The target was a HicB family antitoxin of a type II toxin-antitoxin system from Gemmiger.

Target sequence: MRVPQPDIIEHFGNADAVPQPPYPVLCTLSPDGCTAHVPDFPKITTQATTLDAALLEVKQQIQKALRQYKNPPIPTKQEQIVVPQNSVLVLVKAS

Starting minibinder sequence: MLEEYTLRKTMTLIGNGEPVPIEIEMTELITKEEAERYLKEGWKLAPEINPVPNPFVIYEDDPNALAIMRMIDALKGSSSFNIRRLPQ

Structure prediction before any mutation:
């Protein structure tokens, strides 16, 4: 993609080991707290006073959503997400 | 008396993992005296830049994640900020 050297691509044969890939979470900060939004689960948006607290809730919400999907969405790659000012991207493992 | 200043600083975050060099750029509406205190603390005046988005990515299981999150929470009072990880 941005480094087009796929020699070290993790290759799955017929046995599809499904690791718990992290989901990107876009966190926007303001003086009053922060909002965390999950692009791959658009209904997941949380608010908290600190980034750590918002991410703890987001992780729980992602885990709940994954129990509802037979085939969960493939995480959006971080390179595809535009991160505005006052925002950070956090990769959250759903395990 | 309040003026808009854009300030930039390189620092190293130290948590439970390997040190993480970062650059913080922030825009503050402050007095000249307050800006001078930032300069004495090692901040530098930066030109007004519309940076290309350079996502600062945090892996939740990173041993430094808590230190990174705490630093980011401290920036919530700024008018705007950008953070980027520097190459080691």
């Amino acid at each position: 993609m941005r480094v087009p050297q796929p020699d070290i691509i993790e290759h799955f044969g017929n046995a599809d080991a499904v690791p718990q890939p992290p989901y990107p979470v876009l966190c926007t900060l303001s003086p009053d707290g922060c909002t965390a939004h999950v692009p791959d689960f658009p209904k997941i948006t949380t608010q908290a006073t600190t980034l750590d607290a918002a991410l703890l809730e987001v992780k729980q919400q992602i885990q709940k959503a994954l129990r509802q999907y037979k085939n969960p969405p493939i995480p959006t790659k971080q390179e595809q997400i535009v991160v505005p000012q006052n925002s950070v991207l956090v990769l959250v493992k759903a395990s | 008396m309040l003026e808009e200043y854009t300030l930039r600083k390189t620092m190293t975050l130290i948590g439970n993992g390997e040190p993480v060099p970062i650059e913080i750029e922030m825009t503050e509406l402050i007095t000249k005296e307050e800006a001078e205190r930032y300069l004495k603390e090692g901040w530098k005046l930066a030109p007004e830049i519309n940076p290309v988005p350079n996502p600062f990515v945090i892996y939740e299981d990173d041993p430094n994640a808590l230190a990174i999150m705490r630093m980011i929470d401290a920036l919530k009072g700024s008018s705007s900020f950008n953070i980027r990880r520097l190459p080691q």

All structures and outcomes described here were computed by a structure prediction model rather than measured, and real binding may differ.

## Candidate 1: Glu18 and Tyr59

Combining p.Glu18Lys in a binder loop with p.Tyr59Ser in the third strand gave a poorer predicted binder than the starting design, which served as the first template. One substitution reversed a charge, and the other exchanged an aromatic ring for a small polar side chain. Neither design could be placed reliably on the target, so no contact explained the decline, and both substitutions were dropped.

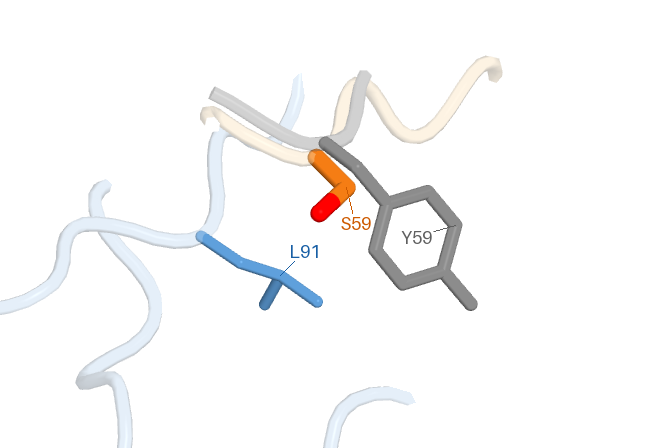
Binder substitution p.Tyr59Ser in superimposed designs, with the old side chain gray, the new one orange and target Leu91 blue. These views use one predicted model apiece and draw its polar contacts as dashes; the text goes by what most predictions agree on, which may be fewer bonds.

## Candidate 2: Ser80

With p.Ser80Tyr in the binder's fourth strand, predicted binding stayed about the same. Tyrosine kept a hydroxyl and added a large ring, but the binder's position on the target remained uncertain. The template kept its serine.

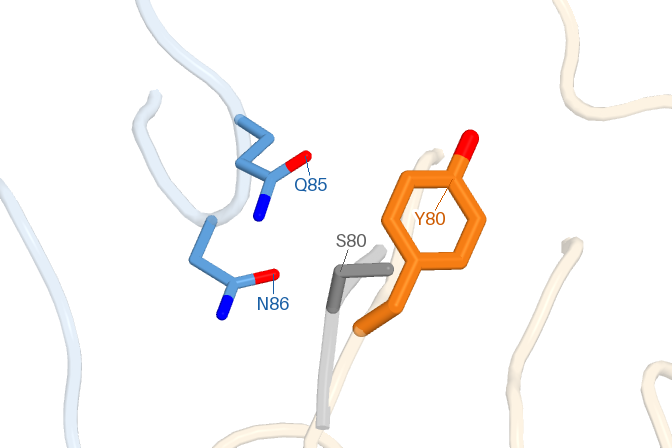
Binder substitution p.Ser80Tyr with target Gln85 and Asn86.

## Candidate 3: Tyr59 and Asn82

The modelled interface deteriorated when p.Tyr59Ser was paired with p.Asn82Val in the binder's fourth strand. There was still no dependable arrangement from which to read contacts. Both candidates carrying serine at position 59 had now fared worse, which suggested that tyrosine suited the third strand better, although that substitution was never tested alone.

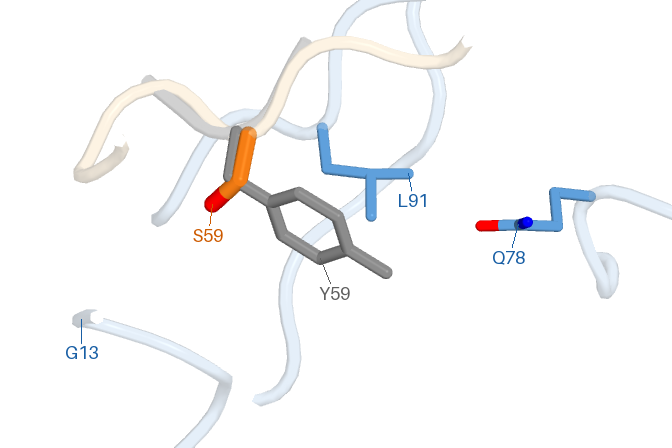
Binder substitution p.Tyr59Ser with target Gly13, Gln78 and Leu91.

## Candidate 4: Pro51

The loop substitution p.Pro51Ser made no appreciable difference to predicted binding. Replacing proline generally frees the backbone and restores an amide hydrogen, but the binder had no settled placement with either residue. The template was unchanged.

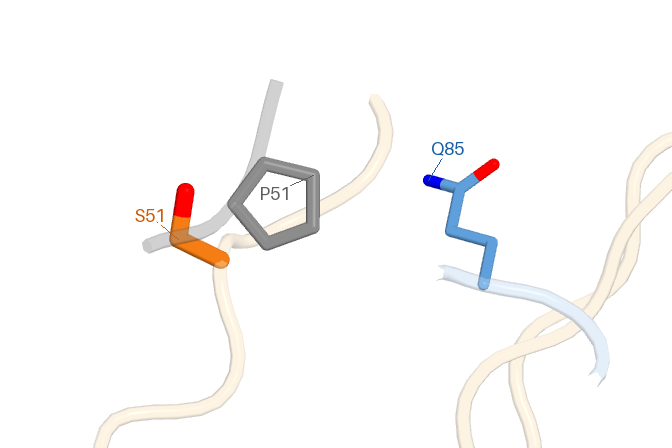
Binder substitution p.Pro51Ser with target Gln85.

## Candidate 5: Lys76

In the binder's second helix, p.Lys76Tyr produced a poorer predicted binder and was discarded. A flexible, positively charged side chain had given way to a bulky neutral ring. With both complexes uncertain, the loss could not be traced to any target residue.

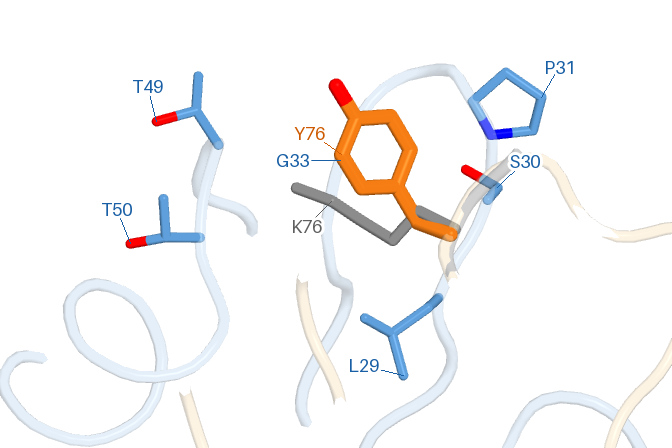
Binder substitution p.Lys76Tyr with target Leu29, Ser30, Pro31, Gly33, Thr49 and Thr50.

## Candidate 6: Lys76

Reversing the charge at the same position with p.Lys76Glu also made the modelled interface deteriorate. No trustworthy contacts were available, but two very different replacements had now fallen short. That hinted that lysine's charge, its reach or both were useful, and it stayed in the template.

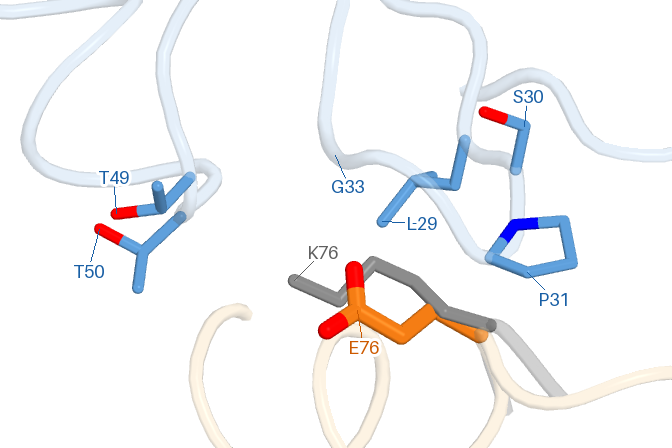
Binder substitution p.Lys76Glu with target Leu29, Ser30, Pro31, Gly33, Thr49 and Thr50.

## Candidate 7: Asp73

The candidate carrying p.Asp73Asn, also in the second helix, was a poorer predicted binder and was set aside. Asparagine has nearly the shape of aspartate without the negative charge, so the carboxylate may have mattered. The binder's placement was too doubtful to show how.

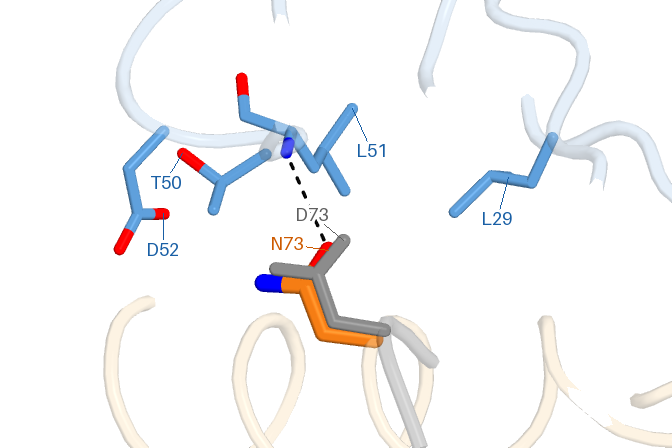
Binder substitution p.Asp73Asn with target Leu29, Thr50, Leu51 and Asp52.

## Candidate 8: Ile58

The modelled interface deteriorated with p.Ile58Val in the binder's third strand. Both residues are branched, hydrophobic and well suited to strands, and they differ by a single methylene group. The lost bulk may have loosened packing, though no reliable complex was available to confirm it. Isoleucine was retained.

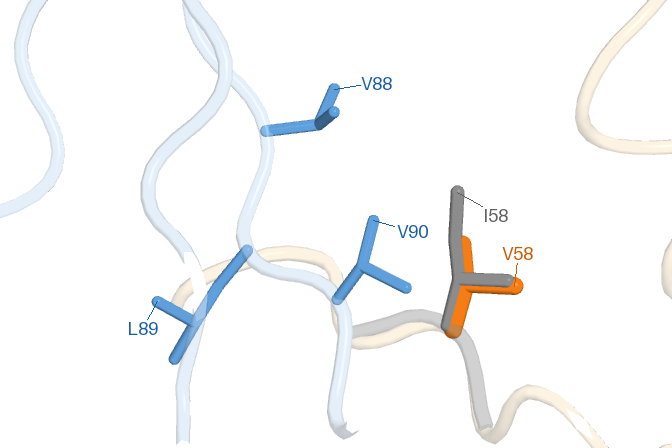
Binder substitution p.Ile58Val with target Val88, Leu89 and Val90.

## Candidate 9: Leu66 and Ile72

Together, p.Leu66Glu and p.Ile72Val left predicted binding essentially unchanged. Both reduced the hydrophobic surface of the binder's second helix. Because the binder still lacked a defined position on the target, this said little about what an established interface would tolerate. Neither was carried forward.

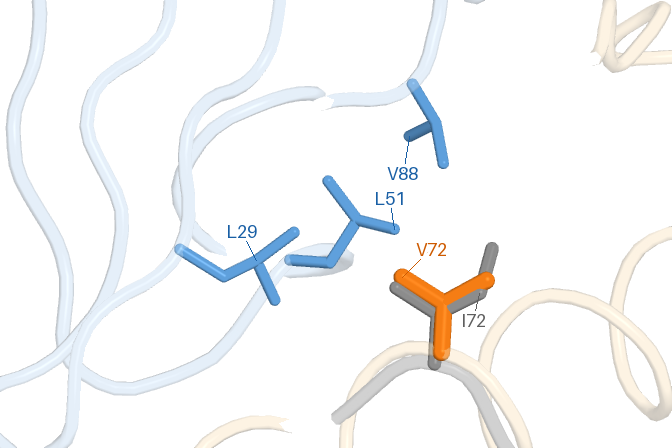
Binder substitution p.Ile72Val with target Leu29, Leu51 and Val88.

## Candidate 10: Ser78

Introducing p.Ser78Ala, in the loop between the second helix and fourth strand, yielded a better predicted binder, which became the template. For the first time the binder was placed on the target with confidence, yet its Ala78 made no consistent contact there. The benefit was therefore probably indirect: removing the hydroxyl may have favored a loop shape that presented the neighboring helix and strand to the target.

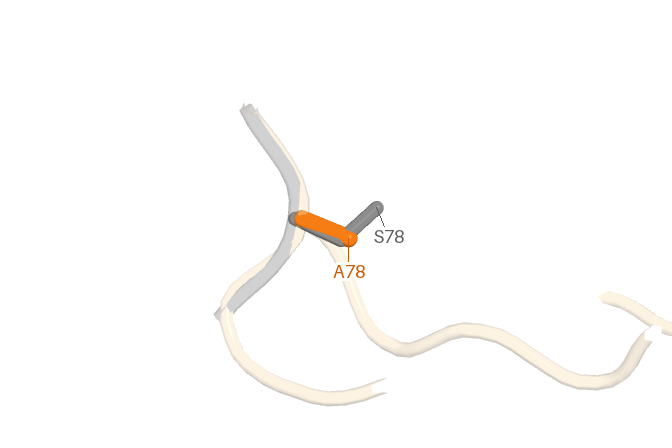
Binder substitution p.Ser78Ala, with no target residue near enough to draw.

## Candidate 11: Lys76

Tested on the new template, p.Lys76Tyr made the modelled interface deteriorate sharply. Binder Lys76 had rested against target Leu29, Ser30 and Gly33 while forming a hydrogen bond to the backbone of target Thr49. With tyrosine, the binder no longer had a reliable placement.

Lysine offers a slender hydrocarbon stem for packing and an amino tip that can donate a hydrogen bond. Tyrosine probably could not reproduce that geometry, and the glutamate tried earlier had no such donor. Lysine was again kept.

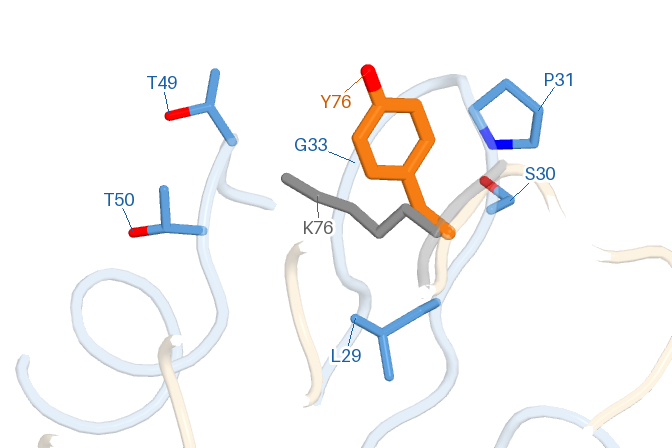
Binder substitution p.Lys76Tyr among target Leu29, Ser30, Pro31, Gly33, Thr49 and Thr50.

## Candidate 12: Val57 and Asp73

The pair p.Val57Met and p.Asp73His gave a far poorer predicted binder and was rejected. In the template's third strand, Val57 had packed against target Leu89 and Leu91. Binder Asp73 had lain against target Thr50 and Leu51 and hydrogen-bonded to the backbone of the latter. After the substitutions, the arrangement of the complex became uncertain.

Methionine may have fitted the leucines less well than compact valine. Histidine, like asparagine before it, may have been a weaker partner for the target backbone than aspartate. Neither substitution could be blamed alone.

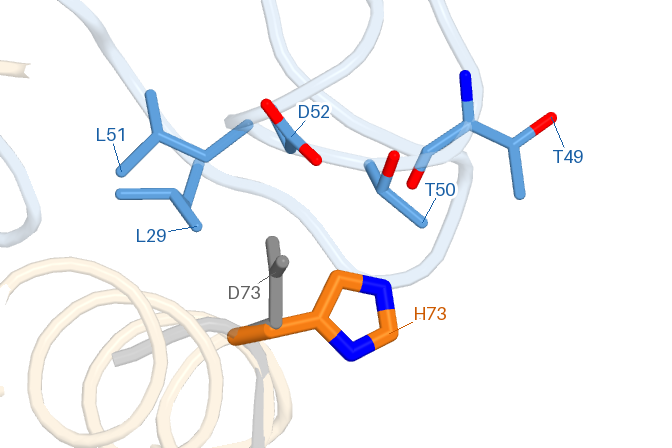
Binder substitution p.Asp73His in superimposed designs, with target Leu29, Thr49, Thr50, Leu51 and Asp52.

## Candidate 13: Ser79

The modelled interface improved with p.Ser79Lys in the binder's fourth strand, and this substitution joined p.Ser78Ala in the template. Serine and lysine both hydrogen-bonded to target Asn86 through their own backbone, so the new side chain added no direct contact. Elsewhere, binder Asp61 came to rest against target Lys93. A small adjustment in how the binder sat may thus have accounted for the gain.

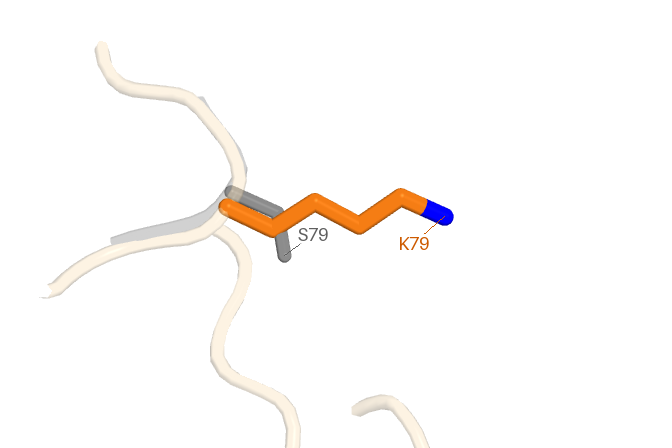
Binder substitution p.Ser79Lys, with no target residue within drawing distance.

## Candidate 14: Thr12

Placing p.Thr12Pro in the first strand resulted in a poorer predicted binder, and the template stood. Neither residue engaged the target consistently, but binder Leu66 lost its packing against target Asp52. Proline lacks the amide hydrogen used in strand pairing, so it may have disturbed the binder's fold and, through that, the interface.

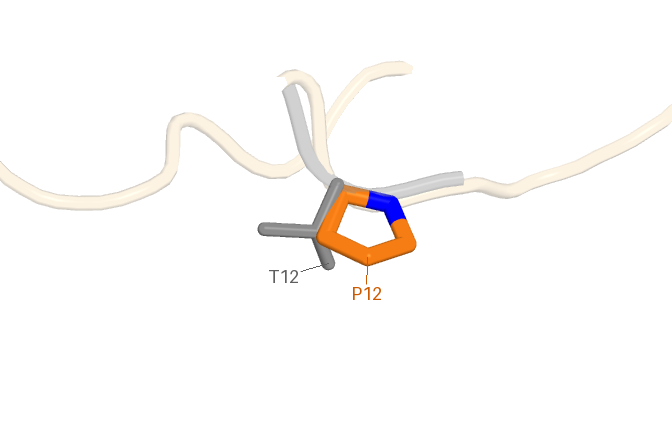
Binder substitution p.Thr12Pro, with no target residue close enough to appear.

## Candidate 15: Ile72

After p.Ile72Thr in the binder's second helix, the modelled interface deteriorated. Threonine touched the same target residues as isoleucine, namely Leu29, Leu51 and Val88, but brought a hydroxyl and less bulk to this hydrophobic patch. That mismatch was a plausible cause. The valine tried earlier had stayed nonpolar, although its paired substitution and uncertain placement limited the comparison.

Contacts also shifted elsewhere. Binder Ile58 gained packing against target Val88, and binder Glu60 a hydrogen bond to the backbone of target Lys93, while binder Leu66 and Met69 both lost their packing against target Asp52. The substitution was not kept.

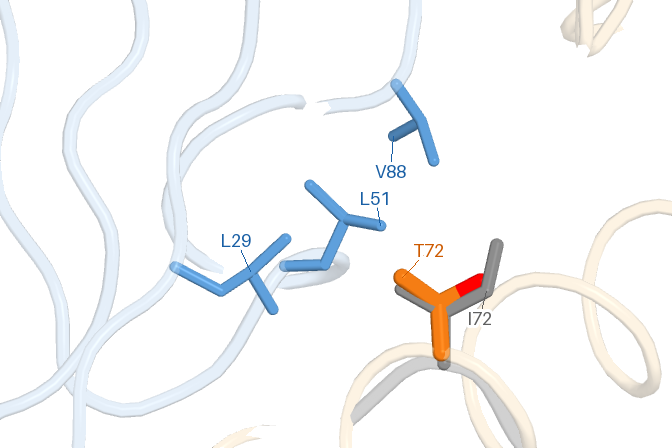
Binder substitution p.Ile72Thr with target Leu29, Leu51 and Val88.

## Candidate 16: Ile14 and Pro55

Two loop substitutions, p.Ile14Pro and p.Pro55Asn, together produced a far better predicted binder, and both entered the template. Binder position 14 had no persistent target contact before or after. Binder Pro55 had leaned on target Val83, whereas its replacement found no regular partner.

The new contacts came from nearby residues. Binder Asn54 formed hydrogen bonds to the backbone of target Pro84 and Ser87, and binder Ile58 packed against target Val88. Removing the rigid proline at position 55 may have let the loop settle against the target, but a contribution from binder Pro14 could not be excluded.

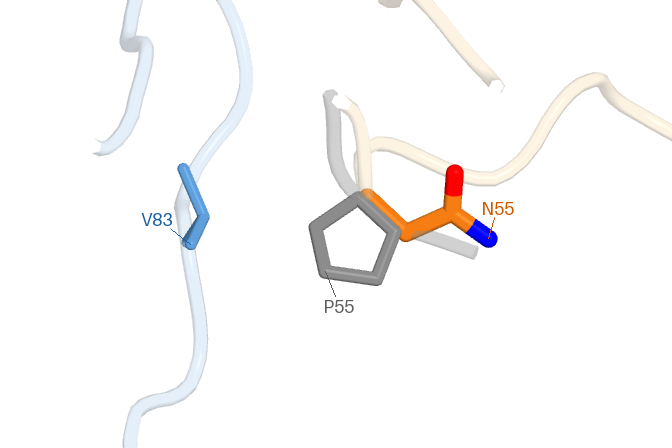
Binder substitution p.Pro55Asn with target Val83.

## Candidate 17: Phe81

The modelled interface deteriorated severely with p.Phe81Gly in the binder's fourth strand. Phenylalanine had packed against target Leu29 and Asn86, and its backbone had hydrogen-bonded to that asparagine, including a link between the two main chains. With glycine, the binder could no longer be positioned reliably. Glycine can still make backbone bonds, so the likely causes were the missing ring and a more flexible strand. The template kept Phe81.

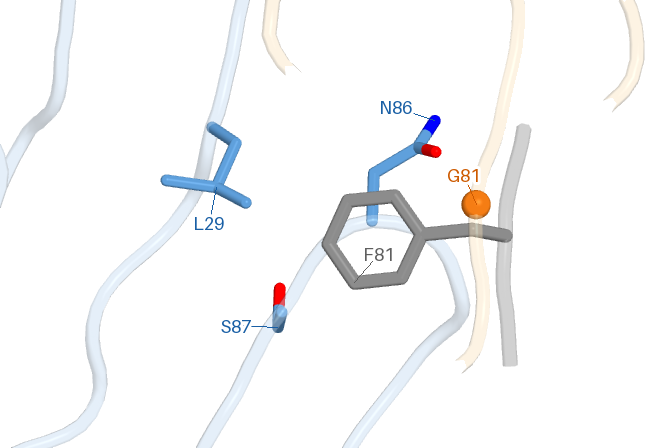
Binder substitution p.Phe81Gly with target Leu29, Asn86 and Ser87.

## Candidate 18: Ser80

Predicted binding held level with p.Ser80Phe in the same strand, and the substitution was not adopted. Both serine and phenylalanine lay against target Gln85, and the ring found no additional partner. Together with the earlier tyrosine, this suggested that the position had room for an aromatic side chain but little use for one.

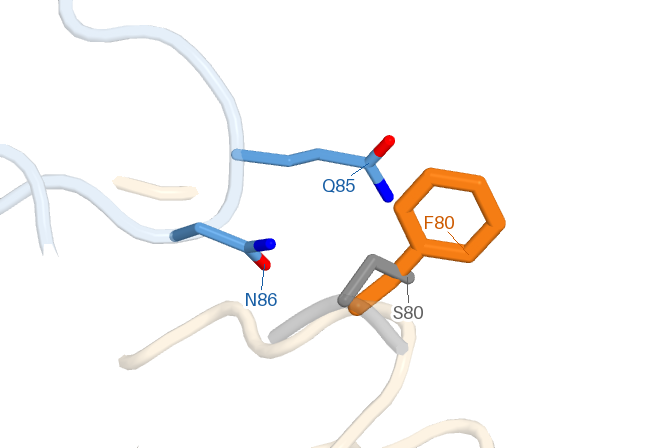
Binder substitution p.Ser80Phe with target Gln85 and Asn86.

## Candidate 19: Phe56

The candidate with p.Phe56Val, in the loop just before the third strand, was a far poorer predicted binder and was discarded. Phenylalanine had only grazed target Val88 and Leu89, and valine still brushed Leu89. Binder Asp73 also ceased to lie close to the like-charged target Asp52, which by itself would be expected to help. These contacts did not explain so large a decline. The ring may instead have supported the binder's own structure near the interface.

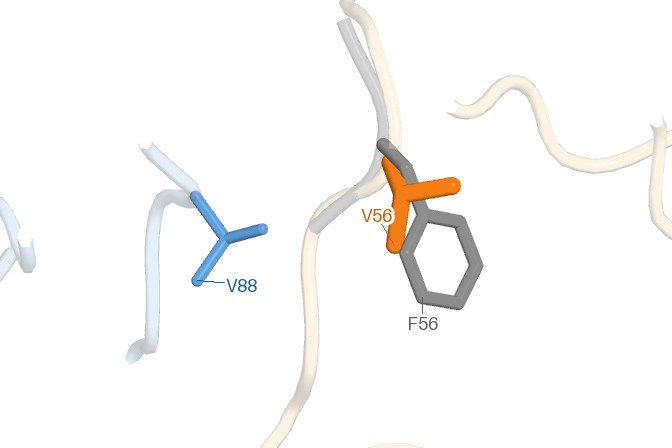
Binder substitution p.Phe56Val with target Val88.

## The resulting design

The best design overall was candidate 16, carrying p.Ile14Pro, p.Pro55Asn, p.Ser78Ala and p.Ser79Lys. It was a far better predicted binder than the starting design and had a confidently modelled interface.

Final sequence: MLEEYTLRKTMTLPGNGEPVPIEIEMTELITKEEAERYLKEGWKLAPEINPVPNNFVIYEDDPNALAIMRMIDALKGAKSFNIRRLPQ

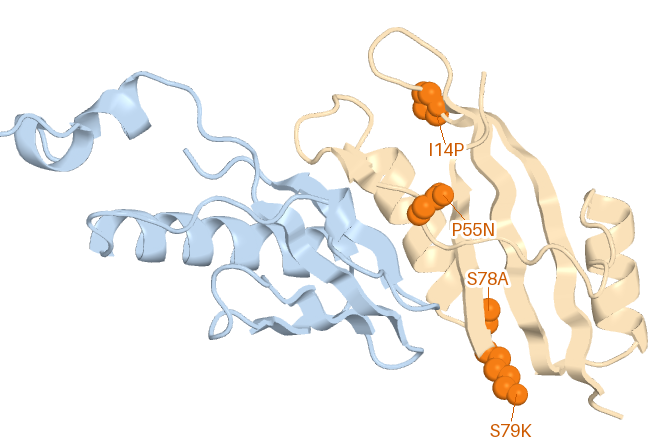
The whole final complex, with the target pale blue, the binder pale orange and side chains that differ from the start as orange spheres.

## What the predictions favored

The predictions favored a binder strand paired with the target's backbone and lined with hydrophobic side chains. Binder Ile58 made main-chain hydrogen bonds with target Leu89 and Leu91 and packed against target Val88 and Val90. Binder Val57 covered those two leucines, and binder Tyr59 met target Leu91. Polar residues secured the ends: binder Asn54 bonded to the target backbone, while binder Glu60 and Asp61 formed salt bridges with target Lys59 and Lys93, respectively.

On the second helix, the favored design set nonpolar Met69 against target Leu51, Asp52 and Leu55, and nonpolar Ile72 against target Leu29, Leu51 and Val88. Target Asp52 also received packing from binder Leu66 and a salt bridge from binder Arg70. Aspartate at binder position 73 and lysine at 76, both hydrogen-bonded to the target backbone, were preferred over every replacement tried. In the fourth strand, binder Lys79 and Phe81 held target Asn86 through their backbones, and the large hydrophobic side chain at 81 reached target Leu29.

The predictions argued against a polar residue at binder position 72, smaller side chains at 56, 58 or 81, and proline at strand position 12, while extra bulk at 80 brought no gain. They favored keeping the main contact residues intact and adjusting the positions around them, since none of the four retained substitutions made a consistent side-chain contact with the target.